The target is dihydrofolate reductase from Bacillota: MKNLYMIVAMTEKTRAIGKNNDMLYHLPEDLKYFKQTTQGHTIVIGYNTYMSFPKRPLPNRKNIVLTRKNRVIEGVEILHSIEEVLDYAKVHSEEQIFICGGDTIYEQFMPYVSKLYLTVIEEETPVEAEAFFPEVDTDVWKKTEENPSKEWNGTTPNYTFTVWEKR

The starting antibody Fv, with VH and VL each numbered sequentially: VH: EVQLQQSGAELVRPGALVKLSCKASGFTISSHYLHWVKQRPEQGLELIGWINIAIRKTIYDPKFQDKASITADTSSNTAYLQLSSLTSEDTAVYYCARLGMFGRLYWGQGTTLTVSS VL: DIKMTQSPSSMSASLGESVTITCKASRDISDALSWYQQKPWKSPKTLIYYADDLADGVPSRFSGSGSGQDYSLTISSLESDDTATYYCLQDEKLLFTFGSGTKLELK

The two are predicted to dock like this:
Amino acid sequence: MKNLYMIVAMTEKTRAIGKNNDMLYHLPEDLKYFKQTTQGHTIVIGYNTYMSFPKRPLPNRKNIVLTRKNRVIEGVEILHSIEEVLDYAKVHSEEQIFICGGDTIYEQFMPYVSKLYLTVIEEETPVEAEAFFPEVDTDVWKKTEENPSKEWNGTTPNYTFTVWEKR
Amino acid sequence: EVQLQQSGAELVRPGALVKLSCKASGFTISSHYLHWVKQRPEQGLELIGWINIAIRKTIYDPKFQDKASITADTSSNTAYLQLSSLTSEDTAVYYCARLGMFGRLYWGQGTTLTVSS
Amino acid sequence: DIKMTQSPSSMSASLGESVTITCKASRDISDALSWYQQKPWKSPKTLIYYADDLADGVPSRFSGSGSGQDYSLTISSLESDDTATYYCLQDEKLLFTFGSGTKLELK
Repeated sequence: MKNLYMIVAMTEKTRAIGKNNDMLYHLPEDLKYFKQTTQGHTIVIGYNTYMSFPKRPLPNRKNIVLTRKNRVIEGVEILHSIEEVLDYAKVHSEEQIFICGGDTIYEQFMPYVSKLYLTVIEEETPVEAEAFFPEVDTDVWKKTEENPSKEWNGTTPNYTFTVWEKR
Repeated sequence: EVQLQQSGAELVRPGALVKLSCKASGFTISSHYLHWVKQRPEQGLELIGWINIAIRKTIYDPKFQDKASITADTSSNTAYLQLSSLTSEDTAVYYCARLGMFGRLYWGQGTTLTVSS
Repeated sequence: DIKMTQSPSSMSASLGESVTITCKASRDISDALSWYQQKPWKSPKTLIYYADDLADGVPSRFSGSGSGQDYSLTISSLESDDTATYYCLQDEKLLFTFGSGTKLELK
């Protein structure tokens, strides 16, 4: 789908993204990048990941929550399946739609997205994680942008903003 | 609801050692940054250090490297600040704080430590 | 090490007025700035985080703005309950640094 993308921060070696439905690292520049990249567009996010945000719905963008349960959340459109999200993307072809996780959501949408926004975090030791991003097959995906983070600090690992497109 | 319940006030002698506690509810300390902050009377706030078990790091501000020890017990969901070789300069209120997404801090109520002969 | 320069150190203002408190970081902090209200003998209360996000339960008369190195807290329509000391904090680095504080008193 030309208008369907994924955005995530993950560790380089293990592709770790979270534990207890929360992010592993505090990366303010990446949070700013996330807000700027998705602002004015549509996000699709799993229920547990949505509920982990301190401010809901995320402002200045359309929030779609993907859940199999019959839920009503004020200010949020609820969709119940991958097929419903794909149908939404077809009908709203002018919108840019970002899949924001969690891990099962990323795995399910990988075959359908056209662009990956991956923040890749260097790690020296394995982190304790419960959620992971699916493998990125480099025979299918080509890195088209690579920009290191502006700030390095001794208490946070170095990371790189990357954009990937299908070959 | 995120809450941090700190241990009660302490009155100790110079040269002693004290261990302050910070019990978390509404979240699991093993997957979040937990910080300790010092505020001396009529003075500003200064960071002591932080712990994050998931990334296996405990980091101290250089001023507290030889003063403070930060630990956590995941089974009791409690973080600890140990202060050694106490002097009058250690008389302060000590806060624990959980760092949330987007930098939102959740503060404990503070523990008053008085170091007096 | 990121230095936070907060001004003014103190101010007096009348009920219903608007005031602005500023913090300048020694380098770009990627909007990782928060504002706290502290009353005597109480822990800091989060007002604003991530430069302009209002914390739950905080009145909308509090607002944050700024980016890069320059940030502001604005309190509109001052109420007597706003008498407090206000601090900024940067969390770009996990070894937080704080502004020196602004004491606000109502006339």

All structures and binding effects described here are computed, not measured.

## Round 1: VL 50 and 91

VL Tyr50→Ile + Asp91→Ala replaces a tyrosine that hydrogen-bonds to the backbone of target Pro28 and Lys32, and an aspartate that bonds to target His26. The pair ranks far worse than the starting design, which remains the incumbent. No reliable binding mode emerges, so lost hydrogen bonds are only a plausible explanation.

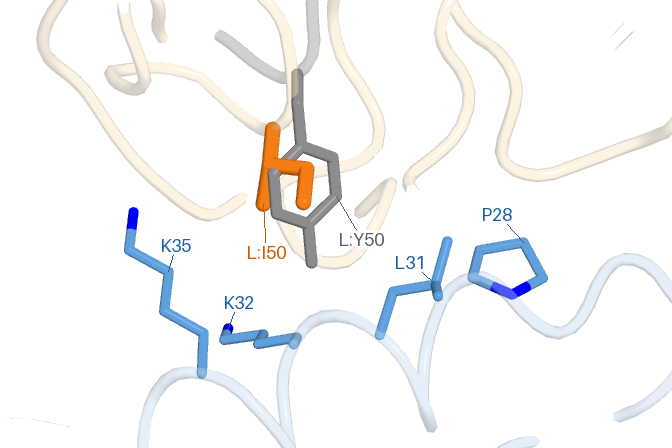
VL Tyr50→Ile, with the old side chain gray, the new one orange, and target Pro28, Leu31, Lys32 and Lys35 blue. These views use one predicted model apiece and draw its polar contacts as dashes; the discussion ignores those that don't recur across predictions.

## Round 2: VH 54 and 55

In VH Ala54→Thr + Ile55→Leu, the outgoing alanine shares a backbone hydrogen bond with target Glu128, and the isoleucine rests against target Tyr25 and Val127. The result is a better predicted binder and becomes the incumbent. Leucine keeps the same partners, while threonine trades the backbone bond for packing and hydrogen bonding with target Lys19. That may explain the gain, though neither edit is tested alone.

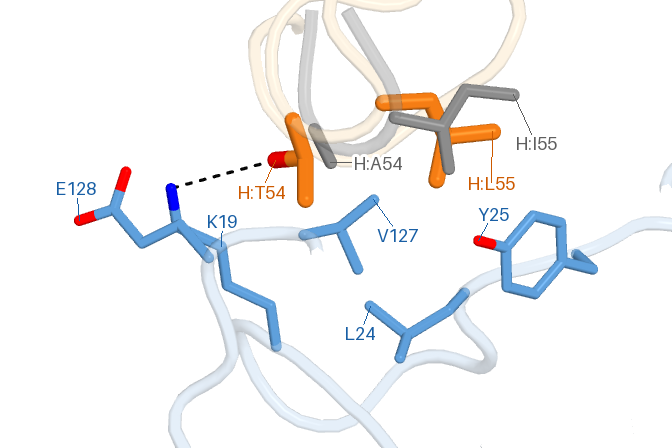
VH Ala54→Thr + Ile55→Leu with target Lys19, Tyr25, Val127 and Glu128.

## Round 3: VH 52

VH Asn52→Asp alters a residue that only grazes target Leu24. It is expected to reduce affinity sharply. The aspartate makes the same faint contact, while packing elsewhere against target Asp22, Lys55 and Asn153 disappears. Local contacts explain little; an unpaired charge may be costly here.

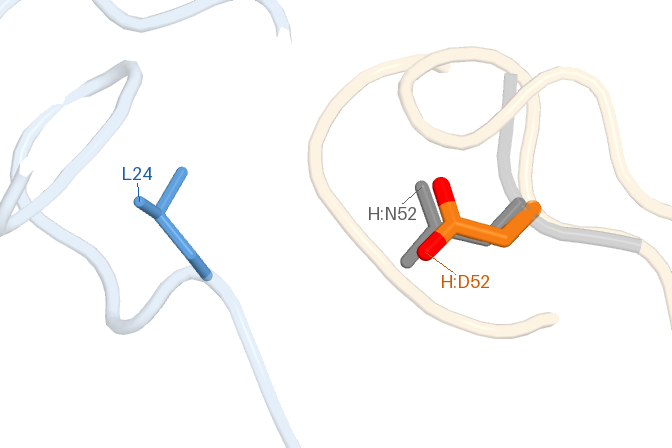
VH Asn52→Asp beside target Leu24.

## Round 4: VL 31 and 50

VL Asp31→Glu + Tyr50→Ile lengthens the salt-bridge partner of target Lys32 and replaces the ring lying against target Leu31, Lys32 and Lys35. By the score, this is far inferior to the incumbent. Glutamate keeps the bridge, but isoleucine loses the tyrosine's hydrogen bonds and scarcely reaches Lys35, making it the likelier cause.

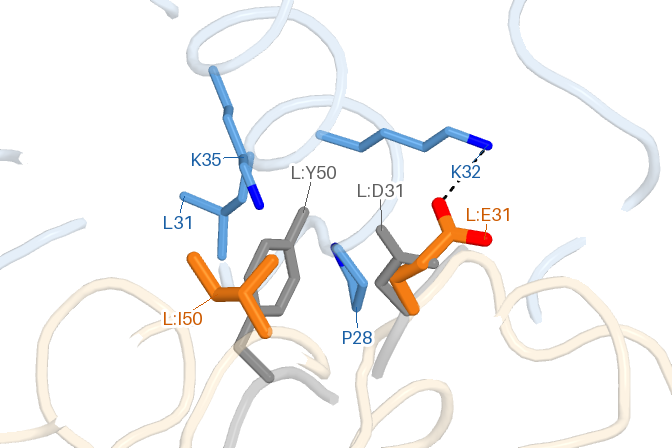
VL Asp31→Glu + Tyr50→Ile with target Pro28, Leu31, Lys32 and Lys35.

## Round 5: VH 102

VH Phe102→Trp enlarges a CDR-H3 ring that touches target Leu31, Lys35 and Pro54. The edit is expected to enhance affinity and is carried forward. Tryptophan contacts target Leu31, Pro54, Lys55 and Leu58, so its broader ring probably covers this largely nonpolar patch more fully.

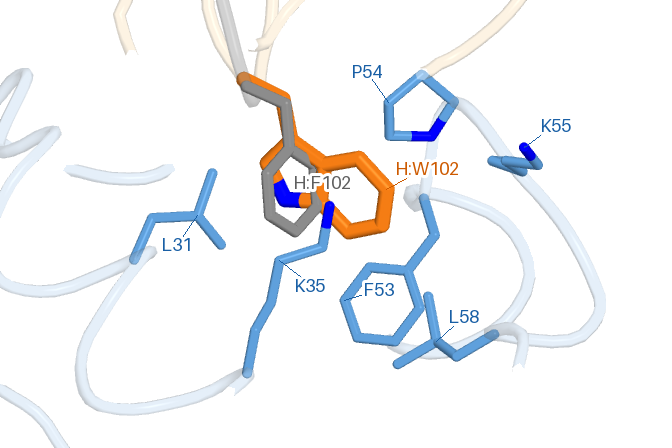
VH Phe102→Trp among target Leu31, Lys35, Pro54, Lys55 and Leu58.

## Round 6: VL 31 and 49

VL Asp31→Glu + Tyr49→Glu changes the partner of target Lys32 and a framework tyrosine resting on target Pro54. The design ranks far worse. The salt bridge survives, but VL Glu49 finds no stable partner and VL Tyr50 loses its bond to target Pro28. A carboxylate is probably a poor substitute for a ring against proline, although the other edit may contribute.

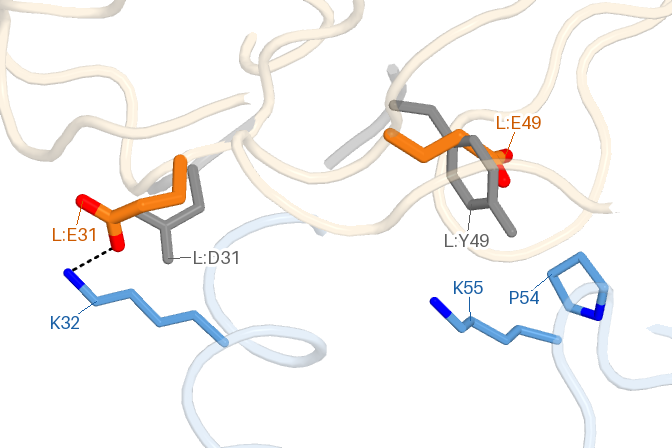
VL Asp31→Glu + Tyr49→Glu with target Lys32, Pro54 and Lys55.

## Round 7: VL 91

VL Asp91→Ile replaces a CDR-L3 residue that bonds to target His26 through both backbone and side chain. A poorer predicted binder results. Only the backbone bond remains, suggesting that the histidine favors a polar partner here.

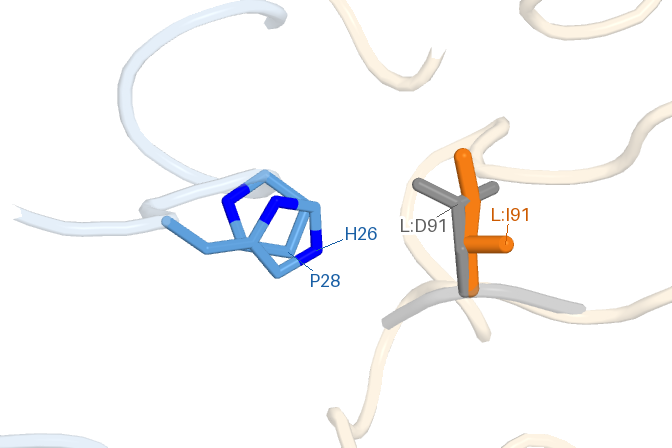
VL Asp91→Ile beside target His26 and Pro28.

## Round 8: VH 55 and 101

VH Leu55→Phe + Met101→Phe puts rings where leucine touches target Tyr25 and Val127, and methionine touches target Phe53 and Pro54. The combination is inferior by the score. The rings keep those partners and add target Leu24 and Met23, respectively, but VH Tyr33 loses its bond to target His26. The extra bulk may displace neighbors.

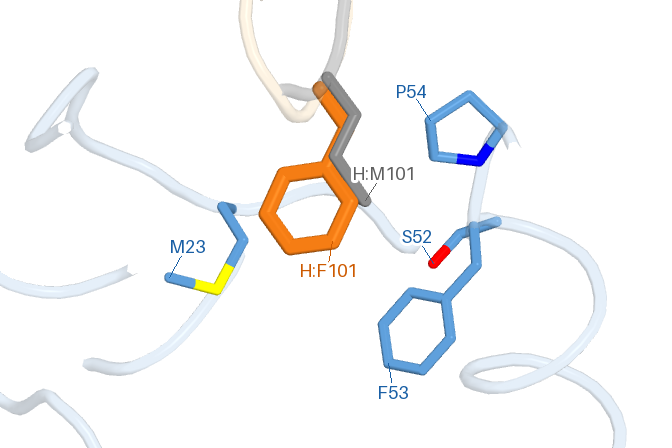
VH Met101→Phe with target Met23, Ser52, Phe53 and Pro54.

## Round 9: VH 101 and VL 92

VH Met101→Arg + VL Glu92→Tyr replaces the same methionine and a glutamate that touches target Trp152 near the like-charged target Glu29. The ranking is about level, and the incumbent stays. Arginine adds a hydrogen bond to target Ser52, and tyrosine bonds to Glu29. Salt bridges to target Lys32 and Lys55 are lost, perhaps cancelling the gains.

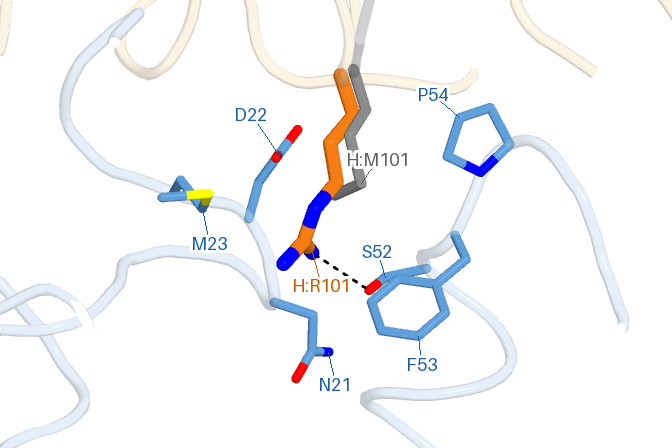
VH Met101→Arg with target Met23, Ser52, Phe53 and Pro54.

## Round 10: VH 32

VH His32→Glu changes a CDR-H1 residue hydrogen-bonded to target Asp22. Predicted affinity is essentially unchanged, and the edit is not kept. Two negative charges now sit close together, so the contacts do not explain this tolerance.

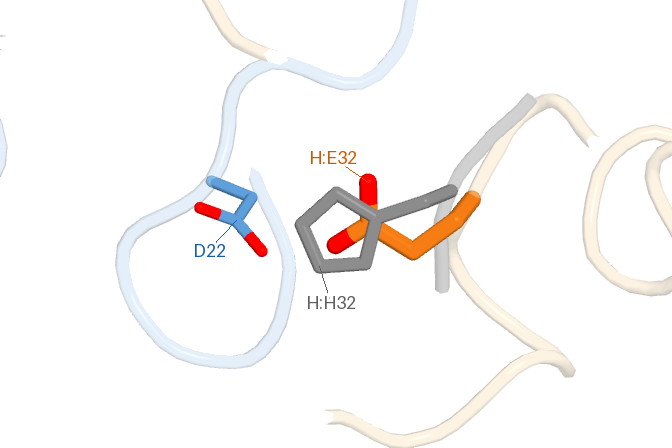
VH His32→Glu beside target Asp22.

## Round 11: VL 30 and 49

VL Ser30→Arg + Tyr49→Pro replaces residues lying against target Glu29 and Pro54, respectively. This is a far poorer predicted binder. The Fv cannot be placed on the target with confidence. Proline may distort the framework as well as removing the ring, but the arginine could share the blame.

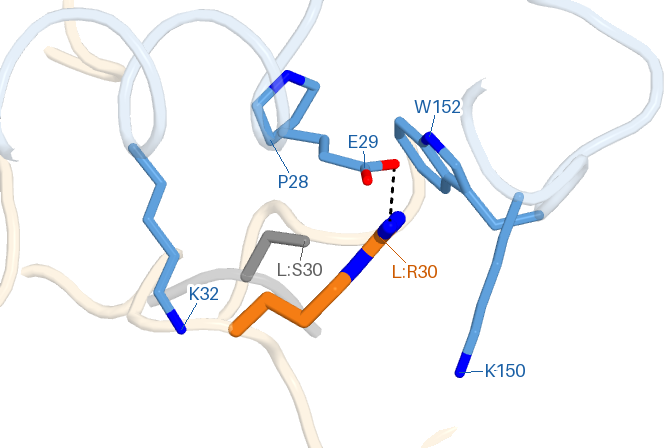
VL Ser30→Arg with target Pro28, Glu29, Lys32, Lys150 and Trp152.

## Round 12: VH 99

VH Leu99→Glu introduces a charge where a CDR-H3 leucine leans on target His26. A large drop in affinity is predicted. There is no dependable complex to inspect, but burying a carboxylate in place of a hydrocarbon would likely be costly.

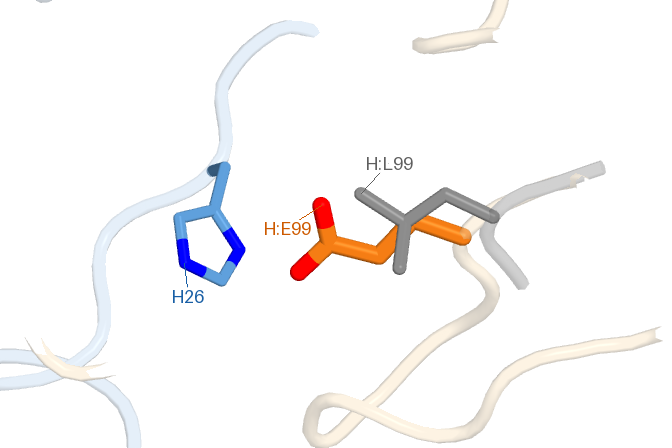
VH Leu99→Glu beside target His26.

## Round 13: VL 27 and 31

VL Arg27→Ile + Asp31→Gln changes an arginine touching target Trp152 and the aspartate paired with target Lys32. The variant ranks worse. Isoleucine makes no lasting contact, and neutral glutamine merely brushes the lysine. New bonds elsewhere to target Lys150 apparently fail to compensate.

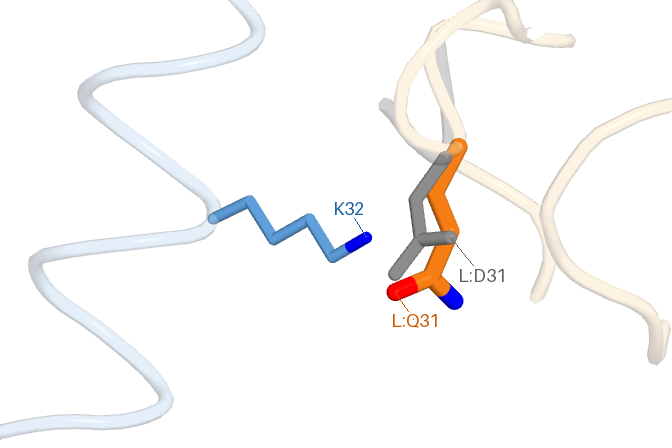
VL Asp31→Gln beside target Lys32.

## Round 14: VH 33

VH Tyr33→Phe removes the hydroxyl from a residue that touches target His26 and bonds to its backbone. The two designs are comparable by the score, so tyrosine stays. Phenylalanine lies against target Tyr25 and His26, suggesting that the ring matters more than the hydrogen bond.

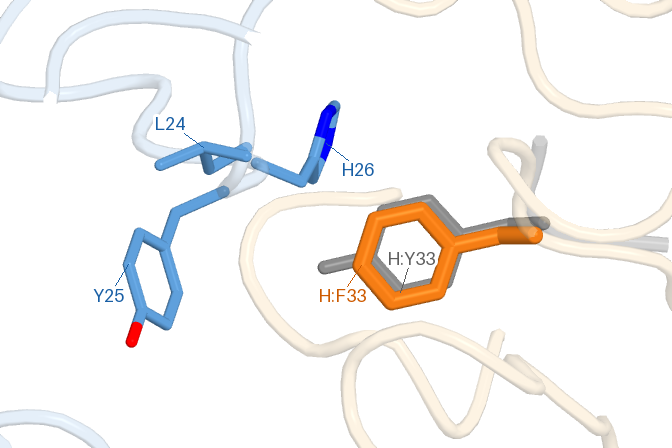
VH Tyr33→Phe with target Leu24, Tyr25 and His26.

## Round 15: VL 50 and 94

VL Tyr50→Glu + Leu94→Thr replaces the tyrosine bonded to target Pro28 and Lys32, and a leucine touching target His26. The pair is expected to reduce affinity greatly. Threonine keeps the histidine contact, whereas glutamate only skims target Leu31 and Lys35. Losing the tyrosine's packing and hydrogen bonds again seems the main problem.

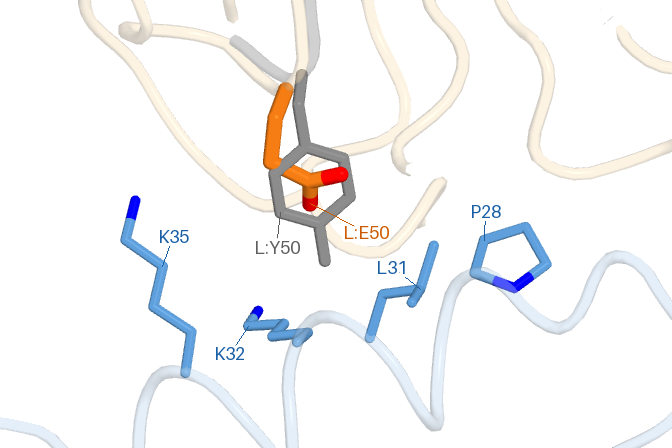
VL Tyr50→Glu with target Pro28, Leu31, Lys32 and Lys35.

## Round 16: VH 101 and VL 94

VH Met101→Arg + VL Leu94→Asp changes the methionine against target Phe53 and Pro54, and the leucine against target His26. The design ranks better and becomes the incumbent. Arginine keeps the methionine's partners, bonds to target Ser52 and forms a salt bridge with target Asp22. Aspartate leaves His26 to hydrogen-bond with target Trp152, Thr155 and Thr156. Both polar networks plausibly help, but neither edit is isolated, and the arginine brings no net gain in round 9, where it lacks the salt bridge.

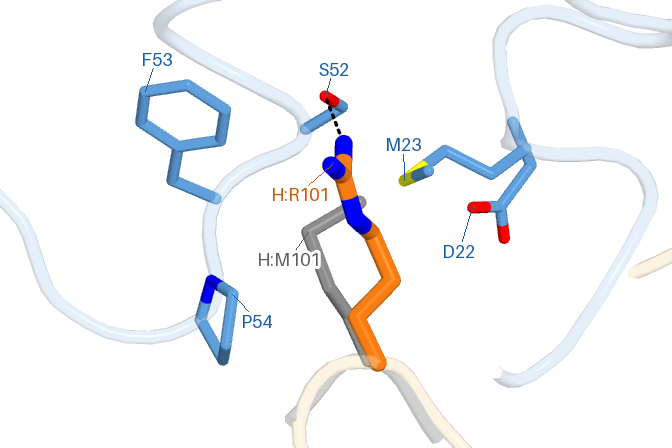
VH Met101→Arg with target Asp22, Met23, Ser52, Phe53 and Pro54.

## The resulting design

The round 16 design is the overall best and ranks far better than the start, with a confidently predicted interface. It carries VH Ala54→Thr + Ile55→Leu + Met101→Arg + Phe102→Trp and VL Leu94→Asp.

Its sequence: VH: EVQLQQSGAELVRPGALVKLSCKASGFTISSHYLHWVKQRPEQGLELIGWINITLRKTIYDPKFQDKASITADTSSNTAYLQLSSLTSEDTAVYYCARLGRWGRLYWGQGTTLTVSS VL: DIKMTQSPSSMSASLGESVTITCKASRDISDALSWYQQKPWKSPKTLIYYADDLADGVPSRFSGSGSGQDYSLTISSLESDDTATYYCLQDEKDLFTFGSGTKLELK

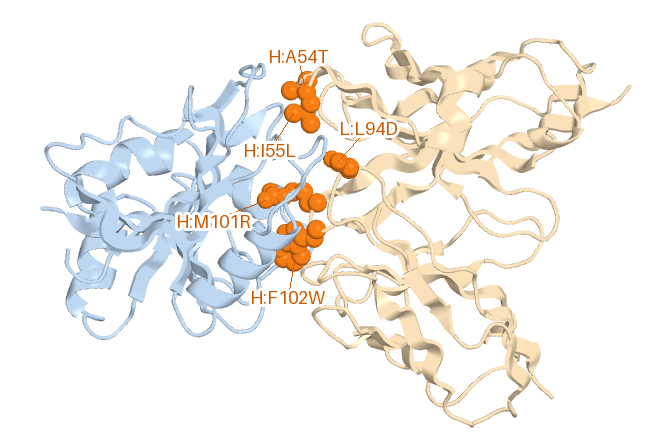
The final complex, with the target pale blue, the binder pale orange and side chains that differ from the start as orange spheres.

## What this target wants

Along the target helix from Pro28 to Lys35, the predictions favor tyrosine at VL 50, supplying both a ring and hydrogen bonds, and aspartate at VL 31 opposite target Lys32. Around target His26, they favor nonpolar VH Leu99, polar VL Asp91 and either tyrosine or phenylalanine at VH 33. The patch around target Pro54 suits a large aromatic, VH Trp102, probably supported by VL Tyr49.

On the evidence of paired edits, the predictions also favor VH Thr54 with Leu55, meeting target Lys19, Tyr25 and Val127, and VH Arg101 with VL Asp94, reaching target Asp22 and the Trp152 to Thr156 loop.

They argue against acids at VH 52 or 99, isoleucine at VL 91, phenylalanines at VH 55 and 101 together, and replacing the tyrosines at VL 49 or 50, although those tyrosines are only ever changed alongside another residue.